The target was a HutD-family protein from Actinomycetes.

Target sequence: MTHRIIHPRQMSPVPWANGLGTTREIATAASAPRGADQGPGFRWRISLAELTQDSPFSRLPGVDRVFTLVTPGPVHLSVHGQARRVDPGVPVAFAGEDDVAVELGPAGPQQALNLMVDRAQARGAVHVRRLEAAPVDLPEETIAVVVLSGAVILPDGRLAERGQVIRPEGPLRLAGRPRAVVACVEVTSVQVAGAEVAEV

Starting nanobody, numbered sequentially along the chain: QVQLQESGGGLVEAGGSLRLSCLGSGLISSLDGVGWFRQAPGKEREFVASISFVINKPNYADSVKGRFTISRDNAKNTVYLQMSSLKPEDTAVYYCAGGQGPWWDVWGQGTQVTVSS

This is the structural model for those sequences.
Amino acid sequence: MTHRIIHPRQMSPVPWANGLGTTREIATAASAPRGADQGPGFRWRISLAELTQDSPFSRLPGVDRVFTLVTPGPVHLSVHGQARRVDPGVPVAFAGEDDVAVELGPAGPQQALNLMVDRAQARGAVHVRRLEAAPVDLPEETIAVVVLSGAVILPDGRLAERGQVIRPEGPLRLAGRPRAVVACVEVTSVQVAGAEVAEV
Amino acid sequence: QVQLQESGGGLVEAGGSLRLSCLGSGLISSLDGVGWFRQAPGKEREFVASISFVINKPNYADSVKGRFTISRDNAKNTVYLQMSSLKPEDTAVYYCAGGQGPWWDVWGQGTQVTVSS
């Protein structure tokens, strides 16, 4: 199988409906069938958002979210009115029902990696890892690897560099070249008897 | 529960103009914004233009900037896309979409625009 390398800088961003930012959709997985009115319409989604102004996050019932700043920042996330400093590469998890807003600092626009997961179907996490020259096998639940700094080499000899995303197509073994920092996006199913969800 | 319906598509010669309309069945002012997307055969759906009701500003894809204008008429509950200087590569099904926050989650059924050379 051939792993895919996605180049977000080659994608056109889509403005938000409210006009306060933009999104590049990296990957999504379809929901298991359970009725159109009973879920968010996806099992999981990965996106890169450009945050250009302070903005509330829309409530998204039934969704768990992980926000990871990928630019120097910092930014502040206000969760139920309490501000939290967010530094680059430090994932922050919250529920889609939470009252969340982002506040930008004086450095201006920032980028964030967003993982969104239908809580009824799956659990998600983002782990930031340092990769050295010695190859490592990534967990099976890895659905994407975002290169935050440096470069990684894939088993077939291709390089993925800062800002690029690897989509695994089967077991993934990576090494830094010579070193890298990556955000590993991991999703596991909540087992429901007889249900399986197709991935994109 | 806003539903959106497009109209105004058709066949037009290169260099010509068309105006697309997006009519809401409920108040479009309840949305944070309305936009236009298009999908040509064999291509991914792409953003064309939007208007945010939160900041009252339009946004345009680079490929249409200067040629297309988005506007709204609240009395008619309608958003318009005025397309001018049309090119064959503008040929596509055009979709009206609306949403809240960052999301585009209400979609019309699409209207065909064909630009002949």

Every structure and binding outcome here was computed, with no laboratory measurement behind it.

Let's talk about W104→M, in the binder's CDR3 loop. It was predicted to help binding. The tryptophan had hydrogen-bonded to the backbone of target P15 and rested against W16 and A17, while methionine touched only A17. Nearby, the backbone hydrogen bond with target A17 passed from binder G101 to P102, and the backbone of binder W103 gained one to target S58. Perhaps the slimmer side chain let the loop settle differently. This candidate became the reference, the best design so far.

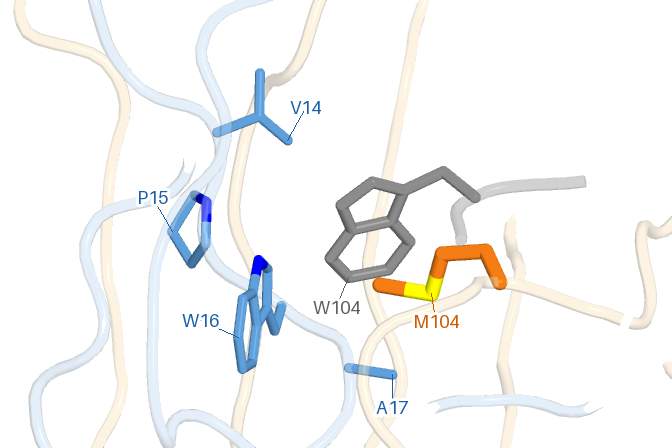
W104→M beside target P15, W16 and A17, with the old side chain gray, the new one orange and target residues blue. These views use one predicted model apiece and draw its polar contacts as dashes; some don't hold up in repeat predictions, and the text doesn't count them.

The G101→Y candidate, also altered in CDR3, was expected to bind far less tightly than the reference. Glycine had made a backbone-to-backbone hydrogen bond with target N18, and with tyrosine there the binder could not be placed reliably. Such a close approach probably left no room for a ring, and we kept the glycine.

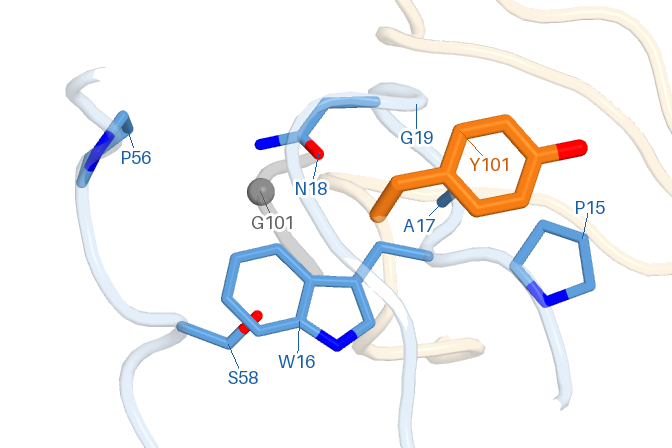
G101→Y overlaid on the reference pose, near target A17, N18 and S58.

For G99→Q, two residues earlier in the loop, affinity was estimated to be far lower than that of the reference. This glycine had only grazed target A17, yet the candidate had no dependable binding arrangement. So slight a contact hardly explained the loss. Glycine may have been needed for its small size or its unusual backbone freedom.

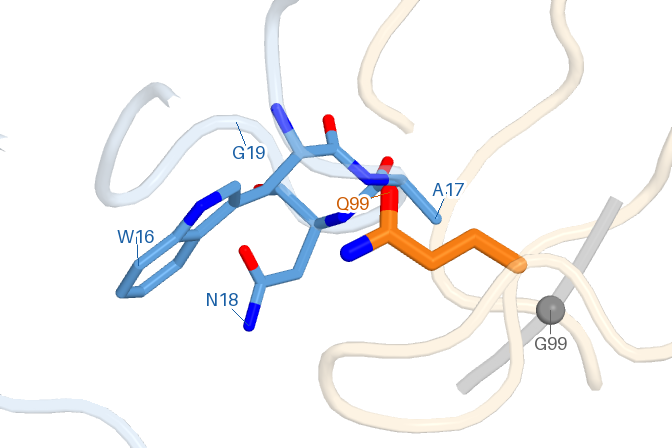
G99→Q overlaid on the reference pose, near target W16, A17 and N18.

A candidate combining G99→E, G101→Q and P102→T in CDR3 badly underperformed the reference in predicted binding. Along with both glycines, it gave up a proline that had lain against target W16, F57 and S58 and bonded to the A17 backbone. No trustworthy complex emerged. Losing the glycines was a plausible cause, but we could not apportion the blame.

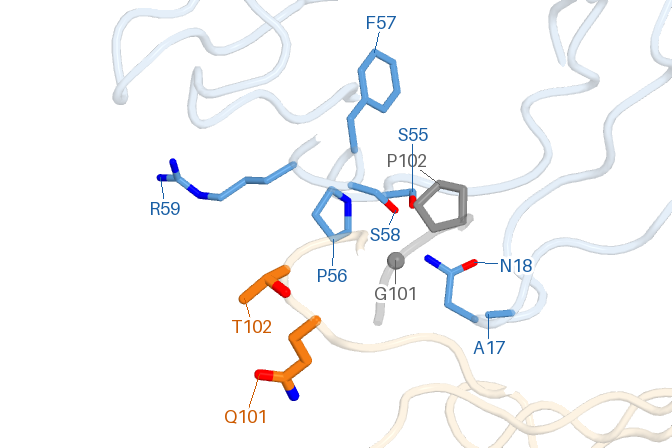
P102→T and G101→Q overlaid on the reference pose, near target A17, N18, F57 and S58.

P102→D on the binder: predicted binding went up against the reference. Aspartate kept proline's contacts with target W16 and F57, hydrogen-bonded to both the backbone and side chain of S58, and formed a salt bridge with R65. The backbone bond with target A17 returned to binder G101, while binder W103 lost touch with target M116. A short acid apparently suited this spot, with a hydroxyl and a positive charge within reach. This became the reference, carrying M104 and D102.

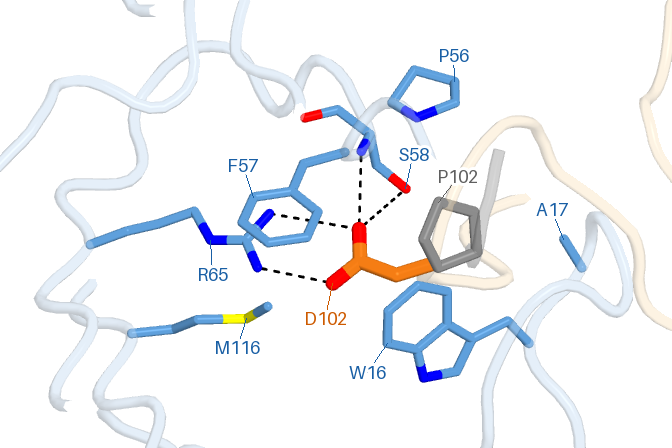
P102→D among target W16, F57, S58 and R65.

With D102→Q installed, the nanobody was predicted to be an inferior binder. Glutamine still touched target W16, and its backbone bonded to A17 and S58. But the R65 salt bridge, the F57 contact and the side-chain bonds to S58 were gone. A longer, neutral amide seemed a poor stand-in for the carboxylate, so aspartate stayed.

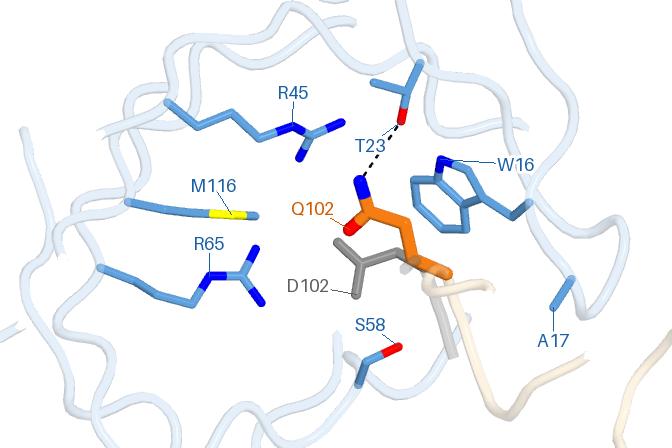
D102→Q near target W16, A17, S58 and R65.

Now consider V54→Q and N59→H in CDR2, together with G99→A in CDR3. They were predicted to hurt binding severely. In the reference, binder V54 had leaned on target N18 and binder N59 on target P15, but this candidate's placement was too uncertain to read new contacts from. Even alanine may have been too much at position 99, although either CDR2 substitution could also have been responsible.

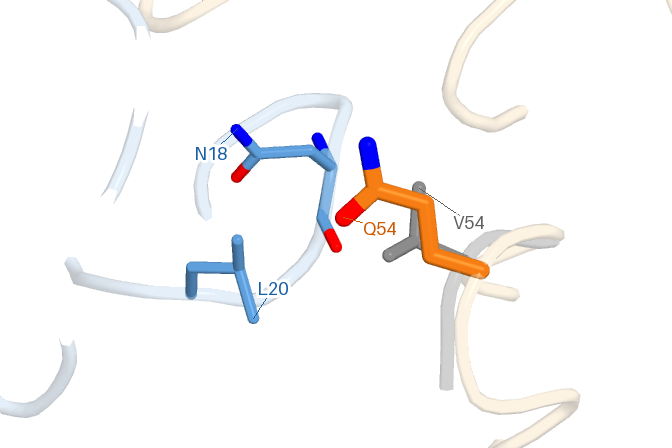
V54→Q overlaid on the reference pose, beside target N18 and L20.

The candidate with D32→N in CDR1 and S52→T and V54→A in CDR2 was expected to bind much less tightly than the reference. All three original residues had met target N18, the serine through a hydrogen bond to its backbone. The substitutions looked conservative, yet no convincing complex was found. Together they may have spoiled the fit around that asparagine.

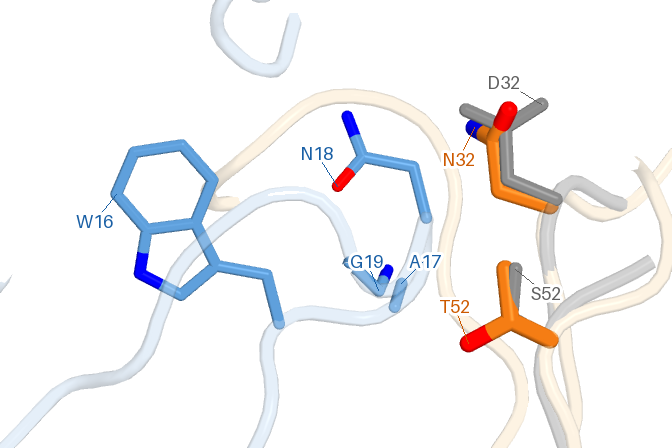
D32→N and S52→T overlaid on the reference pose, near target A17, N18 and G19.

With V54→A, G99→P and D102→S, affinity was estimated to be far below that of the reference. The modelled binder sat differently on the target: P99 touched target P178, the backbone of S102 bonded to target S149, and A54 had no consistent partner. The old contacts of these positions with target A17, N18, S58 and R65 had vanished. A rigid proline might have distorted CDR3, but its effect was not isolated.

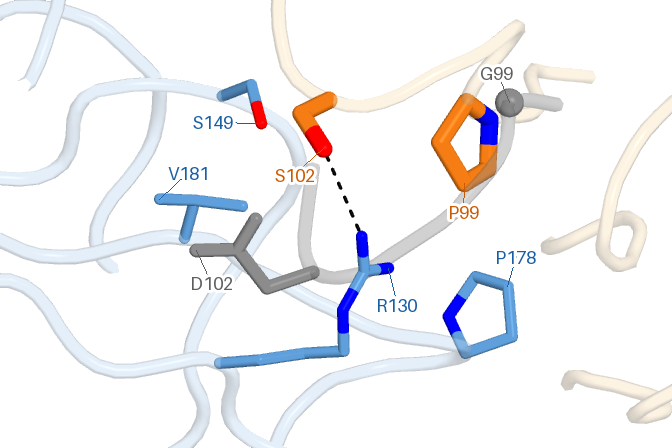
D102→S and G99→P near target S149 and P178, with the earlier binder overlaid on the new pose.

The combination of D32→S, G99→D and G101→R fell far short of the reference in computed binding. It replaced the aspartate beside target N18 and put charged side chains on both CDR3 glycines, including the one bonded to the A17 and N18 backbone. The model could not settle on a complex. Crowding was a reasonable guess, given the single substitutions at those glycines.

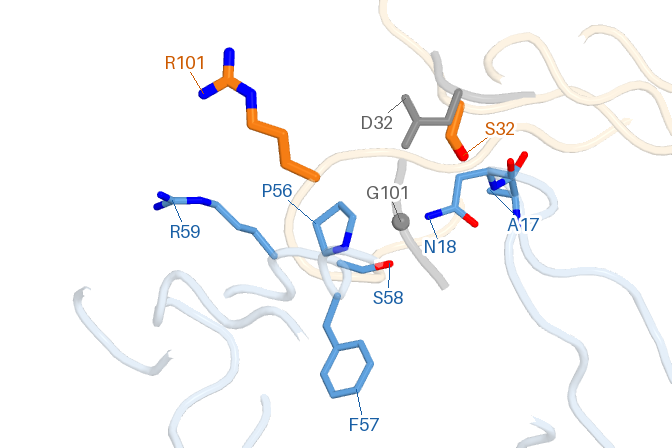
G101→R and D32→S overlaid on the reference pose, near target A17, N18 and S58.

S52→T on its own: predicted binding went sharply down against the reference. Threonine touched target N18 and G19 but lacked serine's hydrogen bond to the N18 backbone. Binder V54 and I55 also lost their contacts with N18 and G19, respectively, though binder D32 gained one with A17. The extra methyl group probably pushed CDR2 out of its close fit. This substitution might also have been enough to sink the earlier trio that contained it.

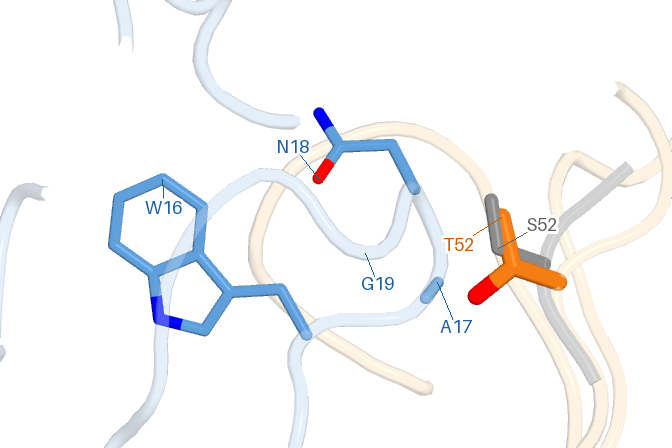
S52→T beside target A17, N18 and G19.

With G33→D in CDR1, S52→H in CDR2 and G99→S in CDR3, the nanobody was predicted to be a much poorer binder. Binder G33 had shared a backbone hydrogen bond with target A17, S52 had bonded to N18, and G99 had lain just within reach of A17. No reliable binding mode survived. Each substitution enlarged a small residue facing the same target loop, which suggested a shortage of space without singling out a culprit.

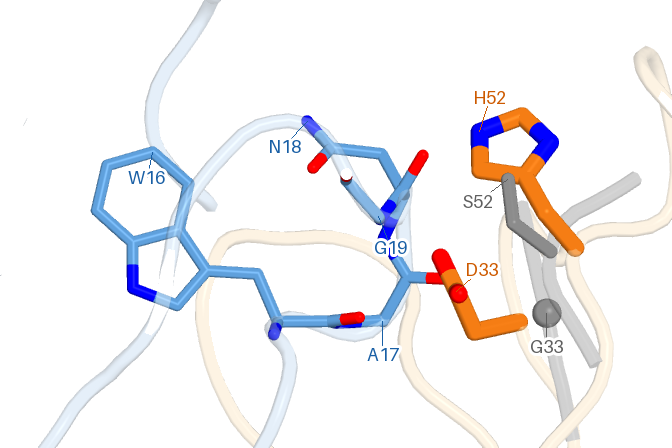
S52→H and G33→D overlaid on the reference pose, near target A17, N18 and G19.

Let's turn to Q100→N, W103→D and M104→W, all in CDR3. Together they were predicted to help binding. Position 103 gave up tryptophan's contacts with target F42, R45 and L60 for a salt bridge with that same R45. Positions 100 and 103 both kept their backbone bonds to target S58, and the restored W104 again bonded to the P15 backbone and lay against W16 and A17.

The new charge pair was an appealing explanation, though no substitution could take sole credit. Since methionine had earlier been favored at 104, the best residue there may have depended on its neighbors. All three substitutions were carried into the new reference.

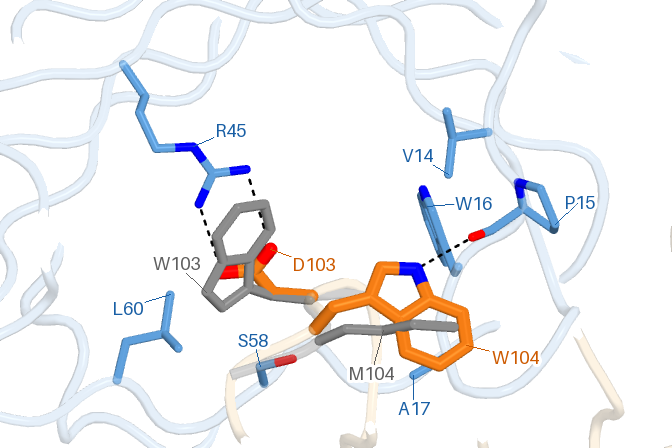
W103→D and M104→W near target P15, W16, A17, R45 and L60.

Tried in this new background, D102→Q was expected to bind less tightly than the reference. Glutamine kept the contacts with target W16 and F57 and the bond from its own backbone to S58, but lost the side-chain bonds to S58 and the R65 salt bridge. Binder D103 picked up a hydrogen bond to S58, and binder V54 slipped away from target L20. A second acid next door evidently could not replace the one at 102.

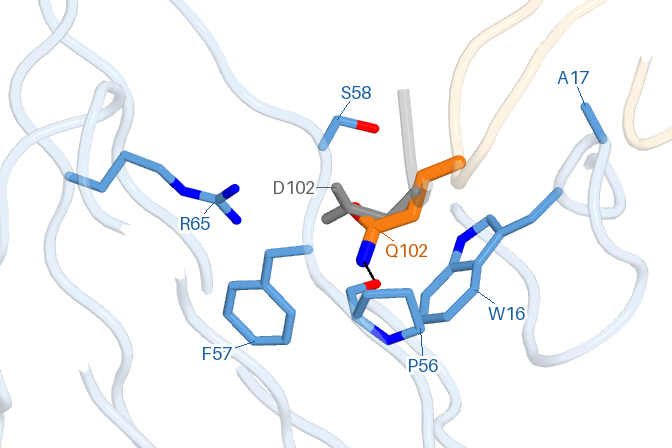
D102→Q among target W16, F57, S58 and R65.

For I55→L in CDR2 with W104→Y and D105→N in CDR3, affinity was estimated to be close to that of the reference. Leucine added target L20 to the existing G19 contact. Tyrosine kept tryptophan's partners and also bonded to the W16 backbone. Asparagine bonded to the backbone of target R59 and rested on L60, both of which aspartate had only brushed, and binder G101 gained a further bond to N18. The richer set of contacts brought no clear predicted gain, so the reference stood.

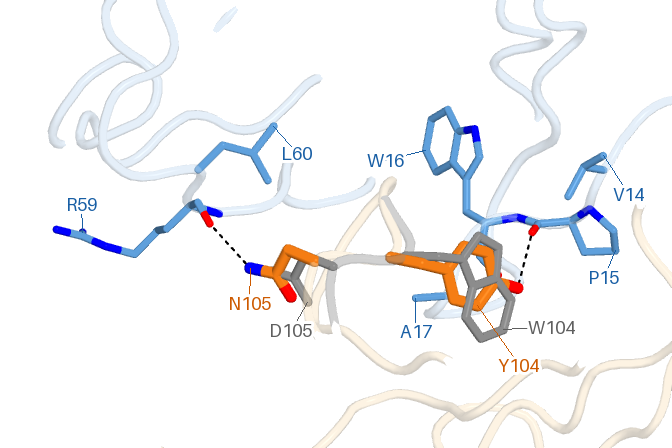
W104→Y and D105→N near target P15, W16, R59 and L60.

The G33→V candidate, altered in CDR1, trailed far behind the reference in modelled binding. Valine pressed against target A17 and N18, but glycine's backbone bond with A17 was gone. Binder D32, S52 and V54 all lost their hold on N18 as well. The branched side chain seemed to act as a wedge, keeping the target loop away from its other partners.

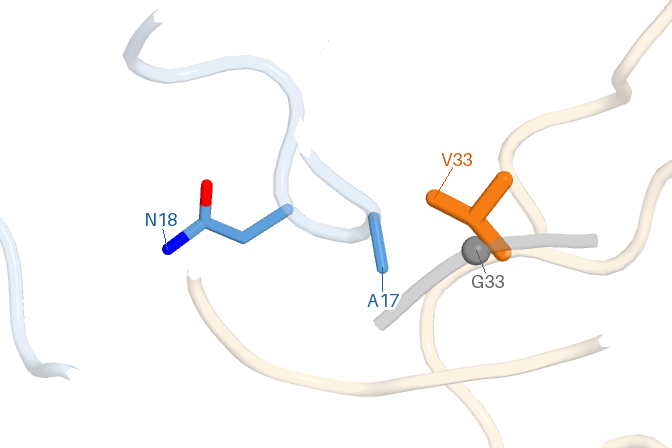
G33→V beside target A17 and N18.

N100→D on the binder: predicted binding stayed about level with the reference. Both residues hydrogen-bonded to target S58 through their backbone, as the original glutamine had. The side chain appeared to contribute little directly, which would explain why an added negative charge mattered so little here. Asparagine was retained.

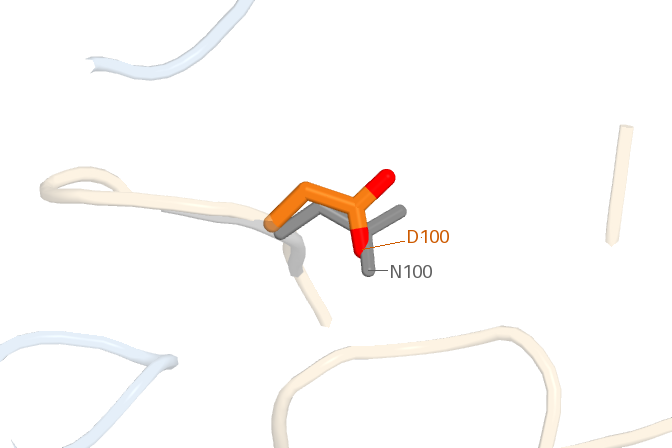
N100→D, with no target residue close enough to be drawn.

With D102→S installed, the nanobody was predicted to be a weaker binder. Serine still touched target W16 and hydrogen-bonded to S58, but lost the F57 contact, the bond to the S58 backbone and the R65 salt bridge. Binder D103 gained a contact with S58, while binder V54 lost target L20. Like glutamine, serine offered hydrogen bonding without charge, which pointed to the carboxylate as aspartate's advantage.

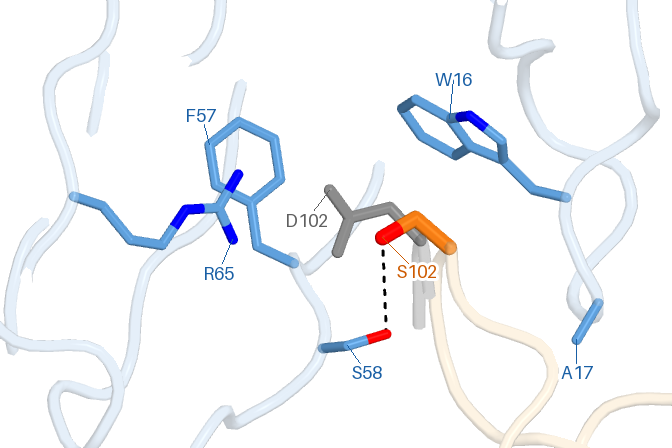
D102→S among target W16, F57, S58 and R65.

The best design overall was therefore the reference established by Q100→N, W103→D and M104→W. With tryptophan back at 104, it differed from the start only by Q100→N, P102→D and W103→D. It was predicted to bind far better than the starting nanobody, and its interface was modelled with confidence.

Final sequence: QVQLQESGGGLVEAGGSLRLSCLGSGLISSLDGVGWFRQAPGKEREFVASISFVINKPNYADSVKGRFTISRDNAKNTVYLQMSSLKPEDTAVYYCAGGNGDDWDVWGQGTQVTVSS

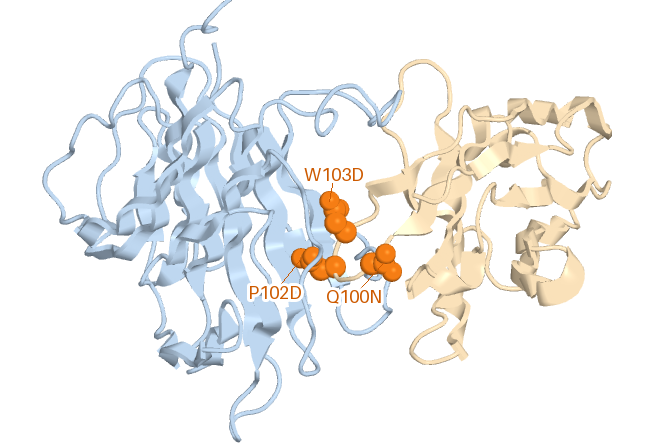
The whole final complex, with the target pale blue, the binder pale orange and the side chains that differ from the start as orange spheres.

So what did this target want from a binder? Around its loop from V14 to L20, the predictions favored a close fit built on backbone hydrogen bonds. That meant glycine at binder positions 33 and 101, glycine at 99, apparently for space or loop shape, and serine at 52. Binder F37, F47 and N59 covered target V14 and P15, while D32, V54 and I55 lined the stretch from N18 to L20, though none of these was tested alone. Position 104 accepted a large methionine or aromatic side chain against target A17.

At target S58 and the nearby arginines, the predictions favored short acids. The case was clearest for binder D102, which reached both S58 and R65. Binder D103 paired with target R45, but was favored only as part of a combination, and position 100 took asparagine or aspartate about equally. The things to avoid were added bulk at binder positions 33, 52, 99 and 101, even a single methyl at 52, and trading the aspartate at 102 for a neutral residue.